Engineer: The target is a monooxygenase from Roseobacteraceae, and the binder is a nanobody.

Target sequence: MITEIVTFKVPRTMPREAVLEAFEDSAAAWRAHPKLRRKAYLFDAEAGIAGGVYSWDSIADAKAAHGEDFLARVERVFGSRPTFQYFETPLIVENARDAG

Starting nanobody: EVQLVESGGGLVQPGRSLTLSCAASGFTNSRGGVGWYRQAPGKQRELVAAIDKEKIDYADSVKGRFTISRDNAKNSIYLQMNSLRPEDTALYYCAKLVFRNGLDLWGAIADFWGQGTQVTVSS

A model of the two together, with the target as the first chain:
């Protein structure tokens, strides 16, 4: 299990609603992705930072998903280049919660 | 997945009208920005009409002749093209737009686009 953290700058003038719309537009492809286990979208409007936390079986799957097309889209939509961090994930704690 | 499928192109005589349609799917925000681009042979793609929420804008070359509209219930975007001229001949693309600066429709960036529909205006 691999955790990938992707971050990139977002223009401070870009409204929150526009950032969230861009997230939703990308989400369909991630929902259909055959190798992705989970993605959490990240946004810090004060710092002007967005990104995602991804769960993969391998670093190779992660790097294949974040190739040139992904980099080009981030640059086109947000005007910046993402950075990537990779962690082995030896333990996950998932707490049960009521549905609702 | 976001998908955009254009239709309604064809060969028409100058002065005639056409309506282009764009079937959109995979959007979760039906009020987000959309637009119509065109690309003539040997030229760069240009934005001719855009709509976002209540804002609509047109390129000067089509103002008064083209009308963009949106049917949120059908997830469809339309371009009504009247008084067509030979210089309107182009491949027309529907696009999903993103705005870095909110209210500036001409600062919009095409995030997704379709394969296009050909419009040919010839006598």

What is the site like?

Analyst: It combines helical target residues, including E17, A18, E21, D25, R73, R76 and V77, with loop residues such as P11, T13, M14 and P15. Numbering is sequential along each chain, not by an antibody scheme. Every verdict on binding comes from a predicted interface, so structures and outcomes alike are computed, not measured.

Engineer: What does K96R/I109E, in the nanobody's CDR3 loop, do?

Analyst: It ranks lower than the start, which remains the running best. It keeps one positive charge and trades a hydrophobic side chain for an acid, but neither design is placed reliably on the target, so contacts cannot explain the drop.

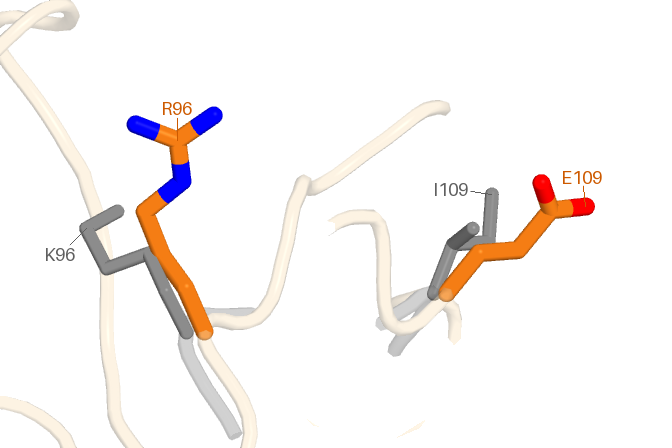
K96R/I109E, with old side chains gray and new ones orange; target residues, blue in close-ups, are too distant to draw here. Here and below, any dashes link polar atoms that lie close in one sampled model; the description keeps to bonds found in a majority of the models.

Engineer: And D111E, also in CDR3?

Analyst: Predicted affinity falls, and the start stays. The acid grows by one carbon, but there is still no dependable binding geometry to interpret.

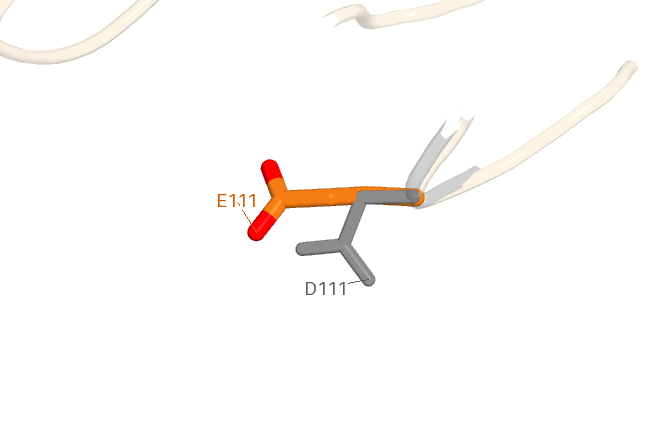
D111E, with no target residue near enough to draw.

Engineer: What about I109V/A110P, just before it?

Analyst: This design ranks higher and becomes the running best. The nanobody now takes a defined position, with V109 grazing target R76 and V77, and the P110 backbone hydrogen bonding to target R76. Proline may stiffen the loop in a useful shape, though the two substitutions cannot be separated.

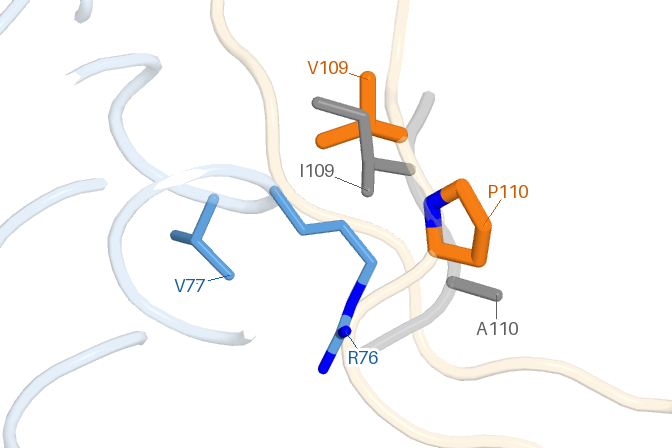
I109V/A110P with target R76 and V77.

Engineer: From there, how does V98F/P110W in CDR3 fare?

Analyst: It ranks far lower and is dropped. Binder V98 lay against target V77 and P110 bonded to target R76; now the nanobody has no reliable placement. Either large aromatic ring could crowd the interface, or the loop may need its proline.

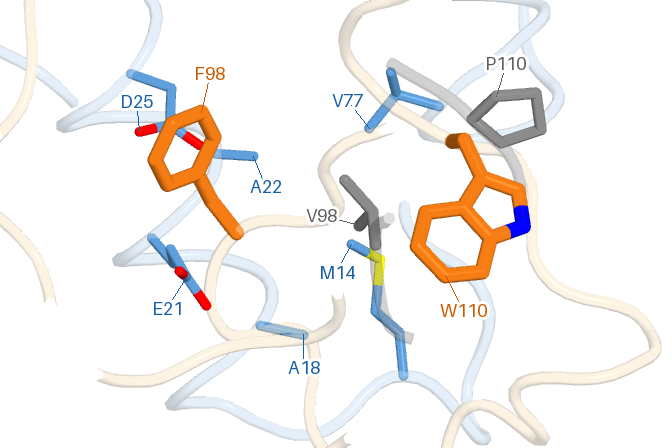
V98F/P110W with target M14, A18, E21, A22, D25 and V77.

Engineer: What happens with G102A/F112Y, both in CDR3?

Analyst: Predicted affinity falls, so neither is kept. Binder G102 shared a backbone hydrogen bond with target T13, whereas A102 only brushes target P15. Y112 retains the packing against target D25 and adds a bond to its backbone, while binder R100 gains bonds to the backbones of target E75 and V77. The lost T13 bond may outweigh those additions.

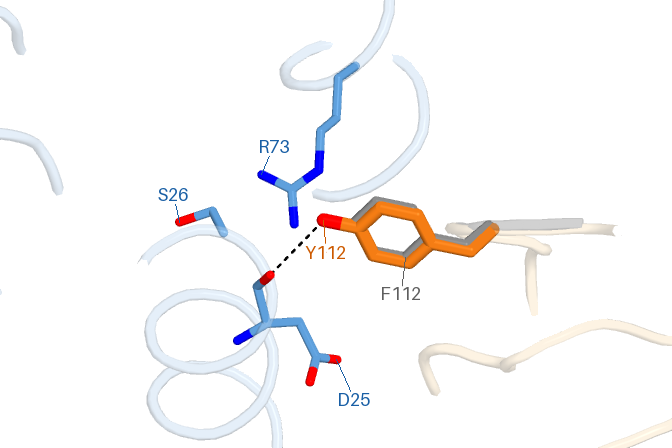
F112Y with target D25, S26 and R73.

Engineer: And N101G alone, in the same loop?

Analyst: It ranks far below the running best. The asparagine made only light contact with target T13, too little to explain why the nanobody loses its defined position. Glycine may leave the loop too flexible.

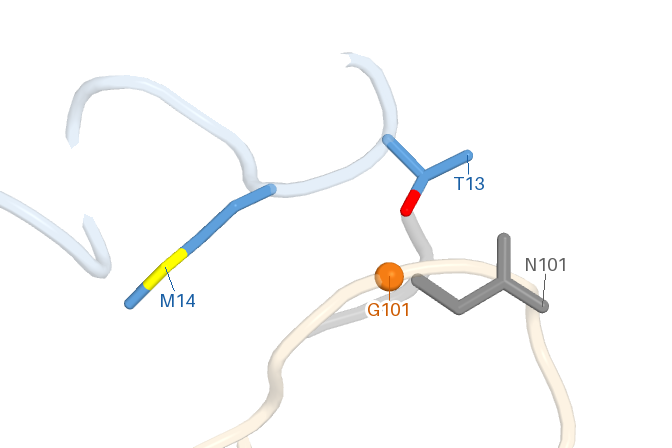
N101G with target T13 and M14.

Engineer: What does R31K do in CDR1?

Analyst: Predicted affinity falls sharply, so arginine stays. Binder R31 rested against target E21, and with lysine no convincing complex emerges. Both are positive, so charge alone seems insufficient in this design.

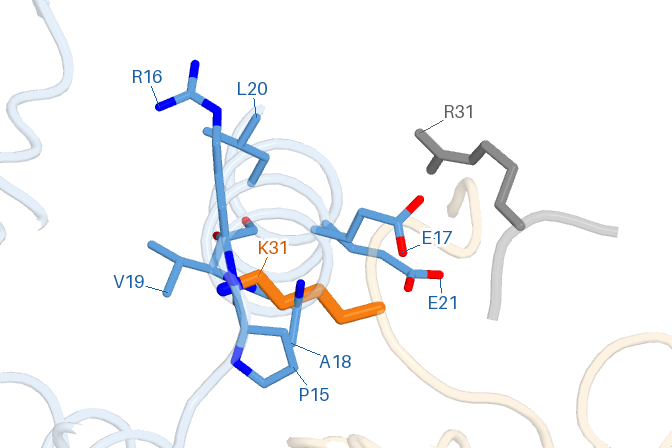
R31K with target residues P15 through E21.

Engineer: Back in CDR3, how about R100G/G102N?

Analyst: That design ranks far lower and is set aside. Binder R100 bonded through its backbone to target T13 and M14, hydrogen bonded to the target R76 backbone and lay against V77, linking both parts of the site. Binder G102 also bonded to T13. Placement now becomes uncertain, plausibly through loss of the long arginine, an altered backbone shape, or both.

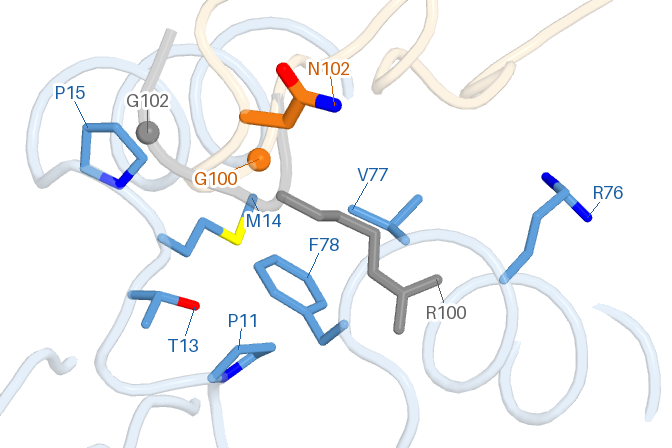
R100G/G102N with target P11, T13, M14, P15, R76, V77 and F78.

Engineer: And the neighbouring substitution, L103Y?

Analyst: Predicted affinity rises, making this the running best. Leucine only skimmed target P15, while tyrosine packs against it and hydrogen bonds to target E17. A flat ring suits proline's surface and a hydroxyl suits a carboxylate, which probably explains the gain.

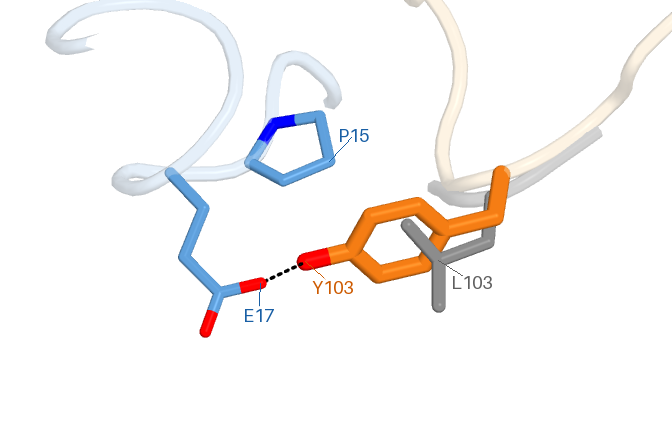
L103Y with target P15 and E17.

Engineer: What comes of N29V in CDR1?

Analyst: It ranks about the same and is not adopted. Neither side chain keeps contact with the target. Binder G32 loses its backbone bond to target E21, at no evident cost.

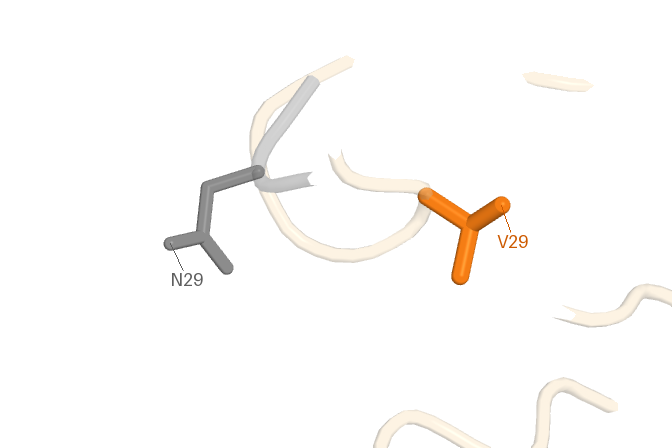
N29V, with no target residue within drawing range.

Engineer: How does R31H/P110Y, spanning CDR1 and CDR3, compare?

Analyst: It ranks far lower, leaving the running best unchanged. Binder R31 lightly touched target E21 and P110 bonded to target R76, but the variant cannot be placed reliably. This again suggests that an aromatic ring is a poor replacement for P110, although histidine may contribute.

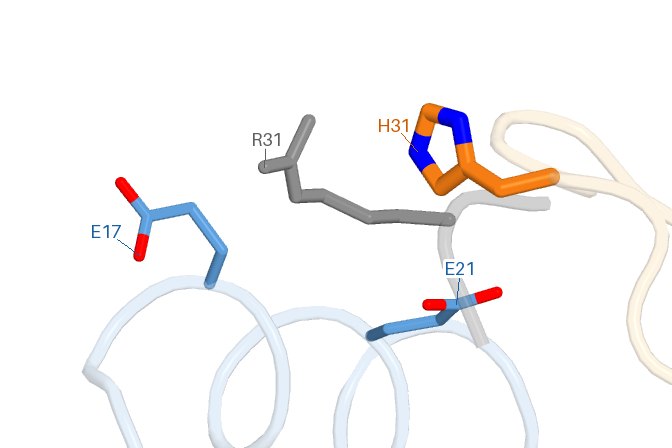
R31H with target E17 and E21.

Engineer: What about R31K/G32K in CDR1?

Analyst: Predicted affinity holds about level, and the running best stays. K31 has no lasting target contact, but K32 packs against target E21 and forms a salt bridge, replacing glycine's backbone bond. That may offset the loss of arginine. However, Y103 is now present too, so the contrast with R31K alone does not isolate K32.

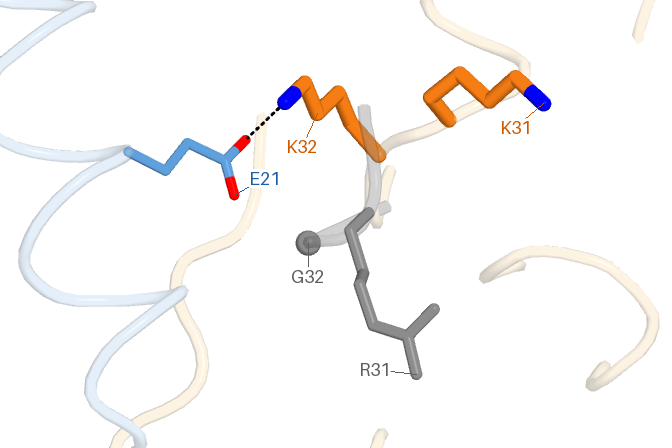
R31K/G32K with target E21.

Engineer: And R31F/G102E, in CDR1 and CDR3?

Analyst: This one ranks lower and is discarded. F31 grazes target E21 as arginine did. E102 lies against target P15 instead of bonding to T13, and binder Y103 loses its own P15 packing, although binder R100 gains bonds to the backbones of target E75 and V77. As with alanine, a side chain at 102 appears to disturb the loop's fit.

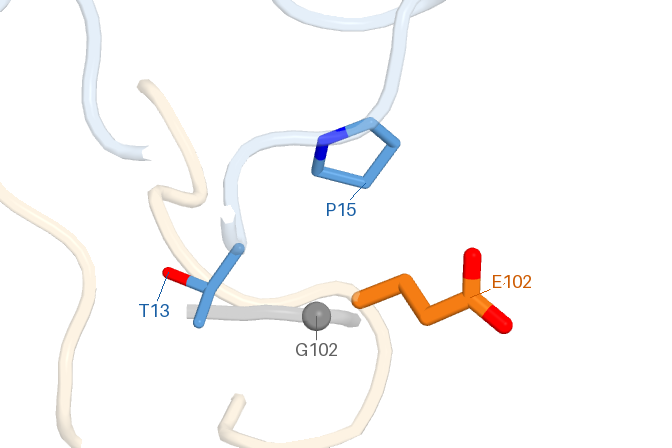
G102E with target T13 and P15.

Engineer: What does D104N do in CDR3?

Analyst: Predicted affinity falls, so aspartate stays. Neither residue holds a target contact, but binder N101 loses its packing against target T13. The charge might help shape the loop indirectly.

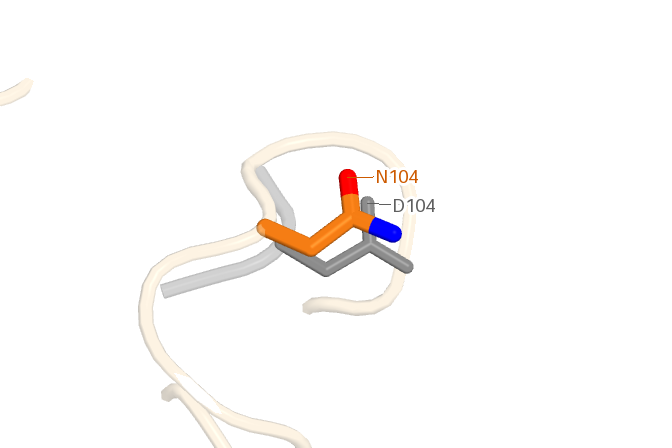
D104N, with no target residue close enough to show.

Engineer: How about N29V/G33V in CDR1?

Analyst: It ranks higher and takes over as the running best. Neither position contacts the target steadily, before or after, yet binder V98 gains packing against target A18, and binder F99 against target P15. Meanwhile binder G32 loses its bond to target E21, N101 its packing against target T13, and D111 its salt bridge to target R76. Since N29V alone changes little, G33V probably makes the difference, perhaps together with V29, by shifting how CDR3 sits.

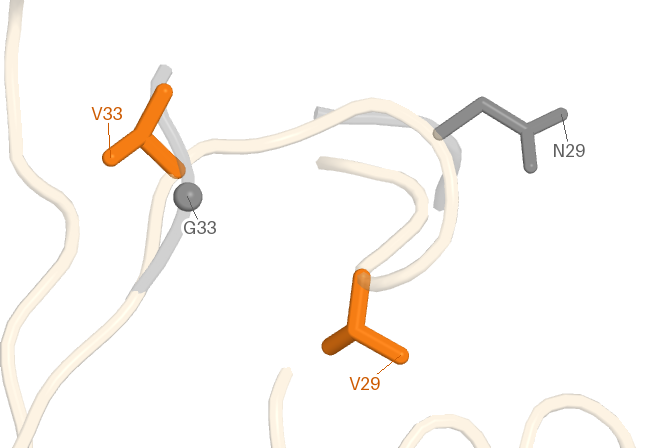
N29V/G33V, with no target residue near enough to appear.

Engineer: What follows from E54D/Y103F, in CDR2 and CDR3?

Analyst: Predicted affinity falls steeply, and both are dropped. Binder E54 had no persistent target contact, whereas Y103 engaged target P15 and E17. The variant has no dependable placement. Losing the hydroxyl is a plausible cause, but leucine allowed a defined complex without one, and E54D may share the blame.

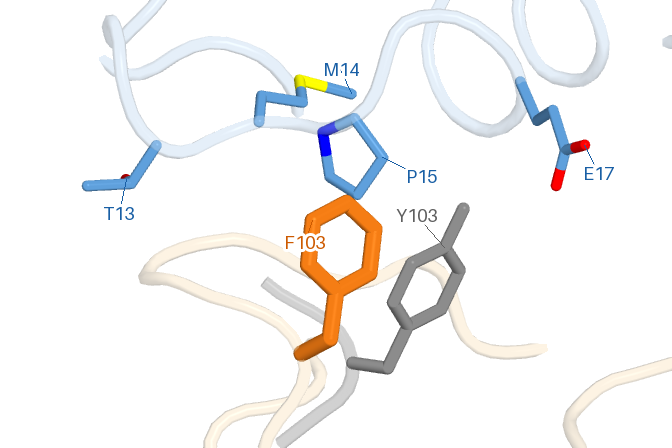
Y103F with target T13, M14, P15 and E17.

Engineer: And N101E/Y103P in CDR3?

Analyst: The design ranks far lower and is not kept. Binder N101 brushed target T13, and Y103 held target P15 and E17; now no reliable arrangement appears. Proline removes the aromatic ring and hydroxyl and constrains the backbone, while glutamate adds negative charge near an acidic helix. Either could be responsible.

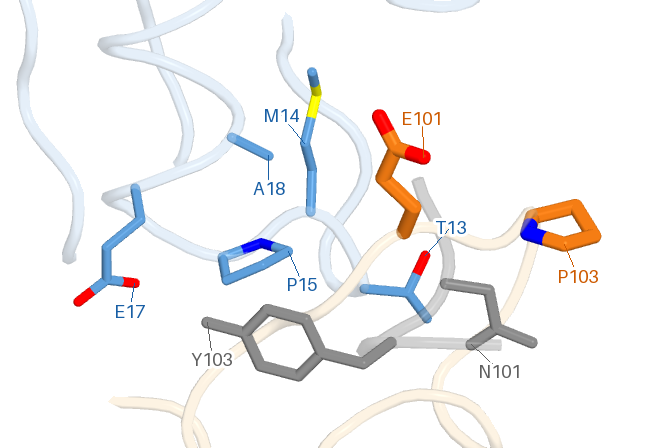
N101E/Y103P with target T13, M14, P15, E17 and A18.

Engineer: Which design is best overall?

Analyst: The one carrying N29V/G33V/L103Y/I109V/A110P. It ranks far higher than the start, with moderate confidence in its predicted interface.

Final sequence: EVQLVESGGGLVQPGRSLTLSCAASGFTVSRGVVGWYRQAPGKQRELVAAIDKEKIDYADSVKGRFTISRDNAKNSIYLQMNSLRPEDTALYYCAKLVFRNGYDLWGAVPDFWGQGTQVTVSS

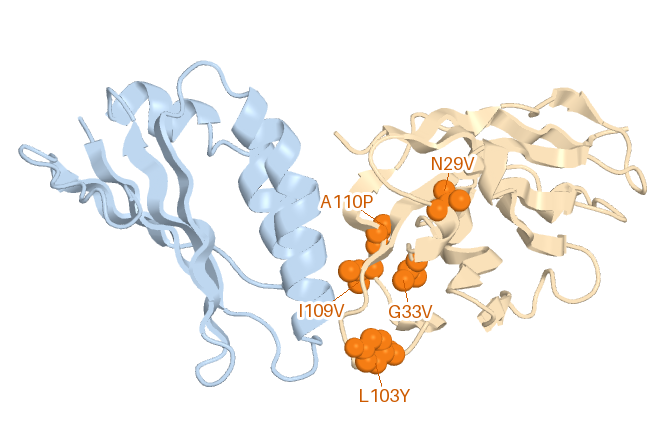
The final complex, with the target pale blue, the binder pale orange and side chains that differ from the start as orange spheres.

Engineer: So what does this target want from a binder?

Analyst: The predictions favor an interface carried by CDR3. Along the target's acidic helix, binder K96 supplies a positive charge for salt bridges to E21 and D25, while binder F112 and framework V2 pack against D25. A compact hydrophobic side chain at binder 98 fits target A18 and V77. Aromatic rings at binder 99 and 103 cover target P15, with the tyrosine hydroxyl reaching E17.

Binder R100 spans from the target loop to R76, and it and G102 make backbone bonds to that loop. Binder P110, D111 and framework W113 also gather around target R76, with the D111 acid pairing with target R73. Behind these contacts, the predictions favor keeping binder V33, N101 and D104.

They disfavor glycine at 101 and a lone R31K. Designs with large rings at 98 or 110, a side chain at 102, or replacements for R100 or Y103 also rank lower, though those warnings all rest on paired substitutions.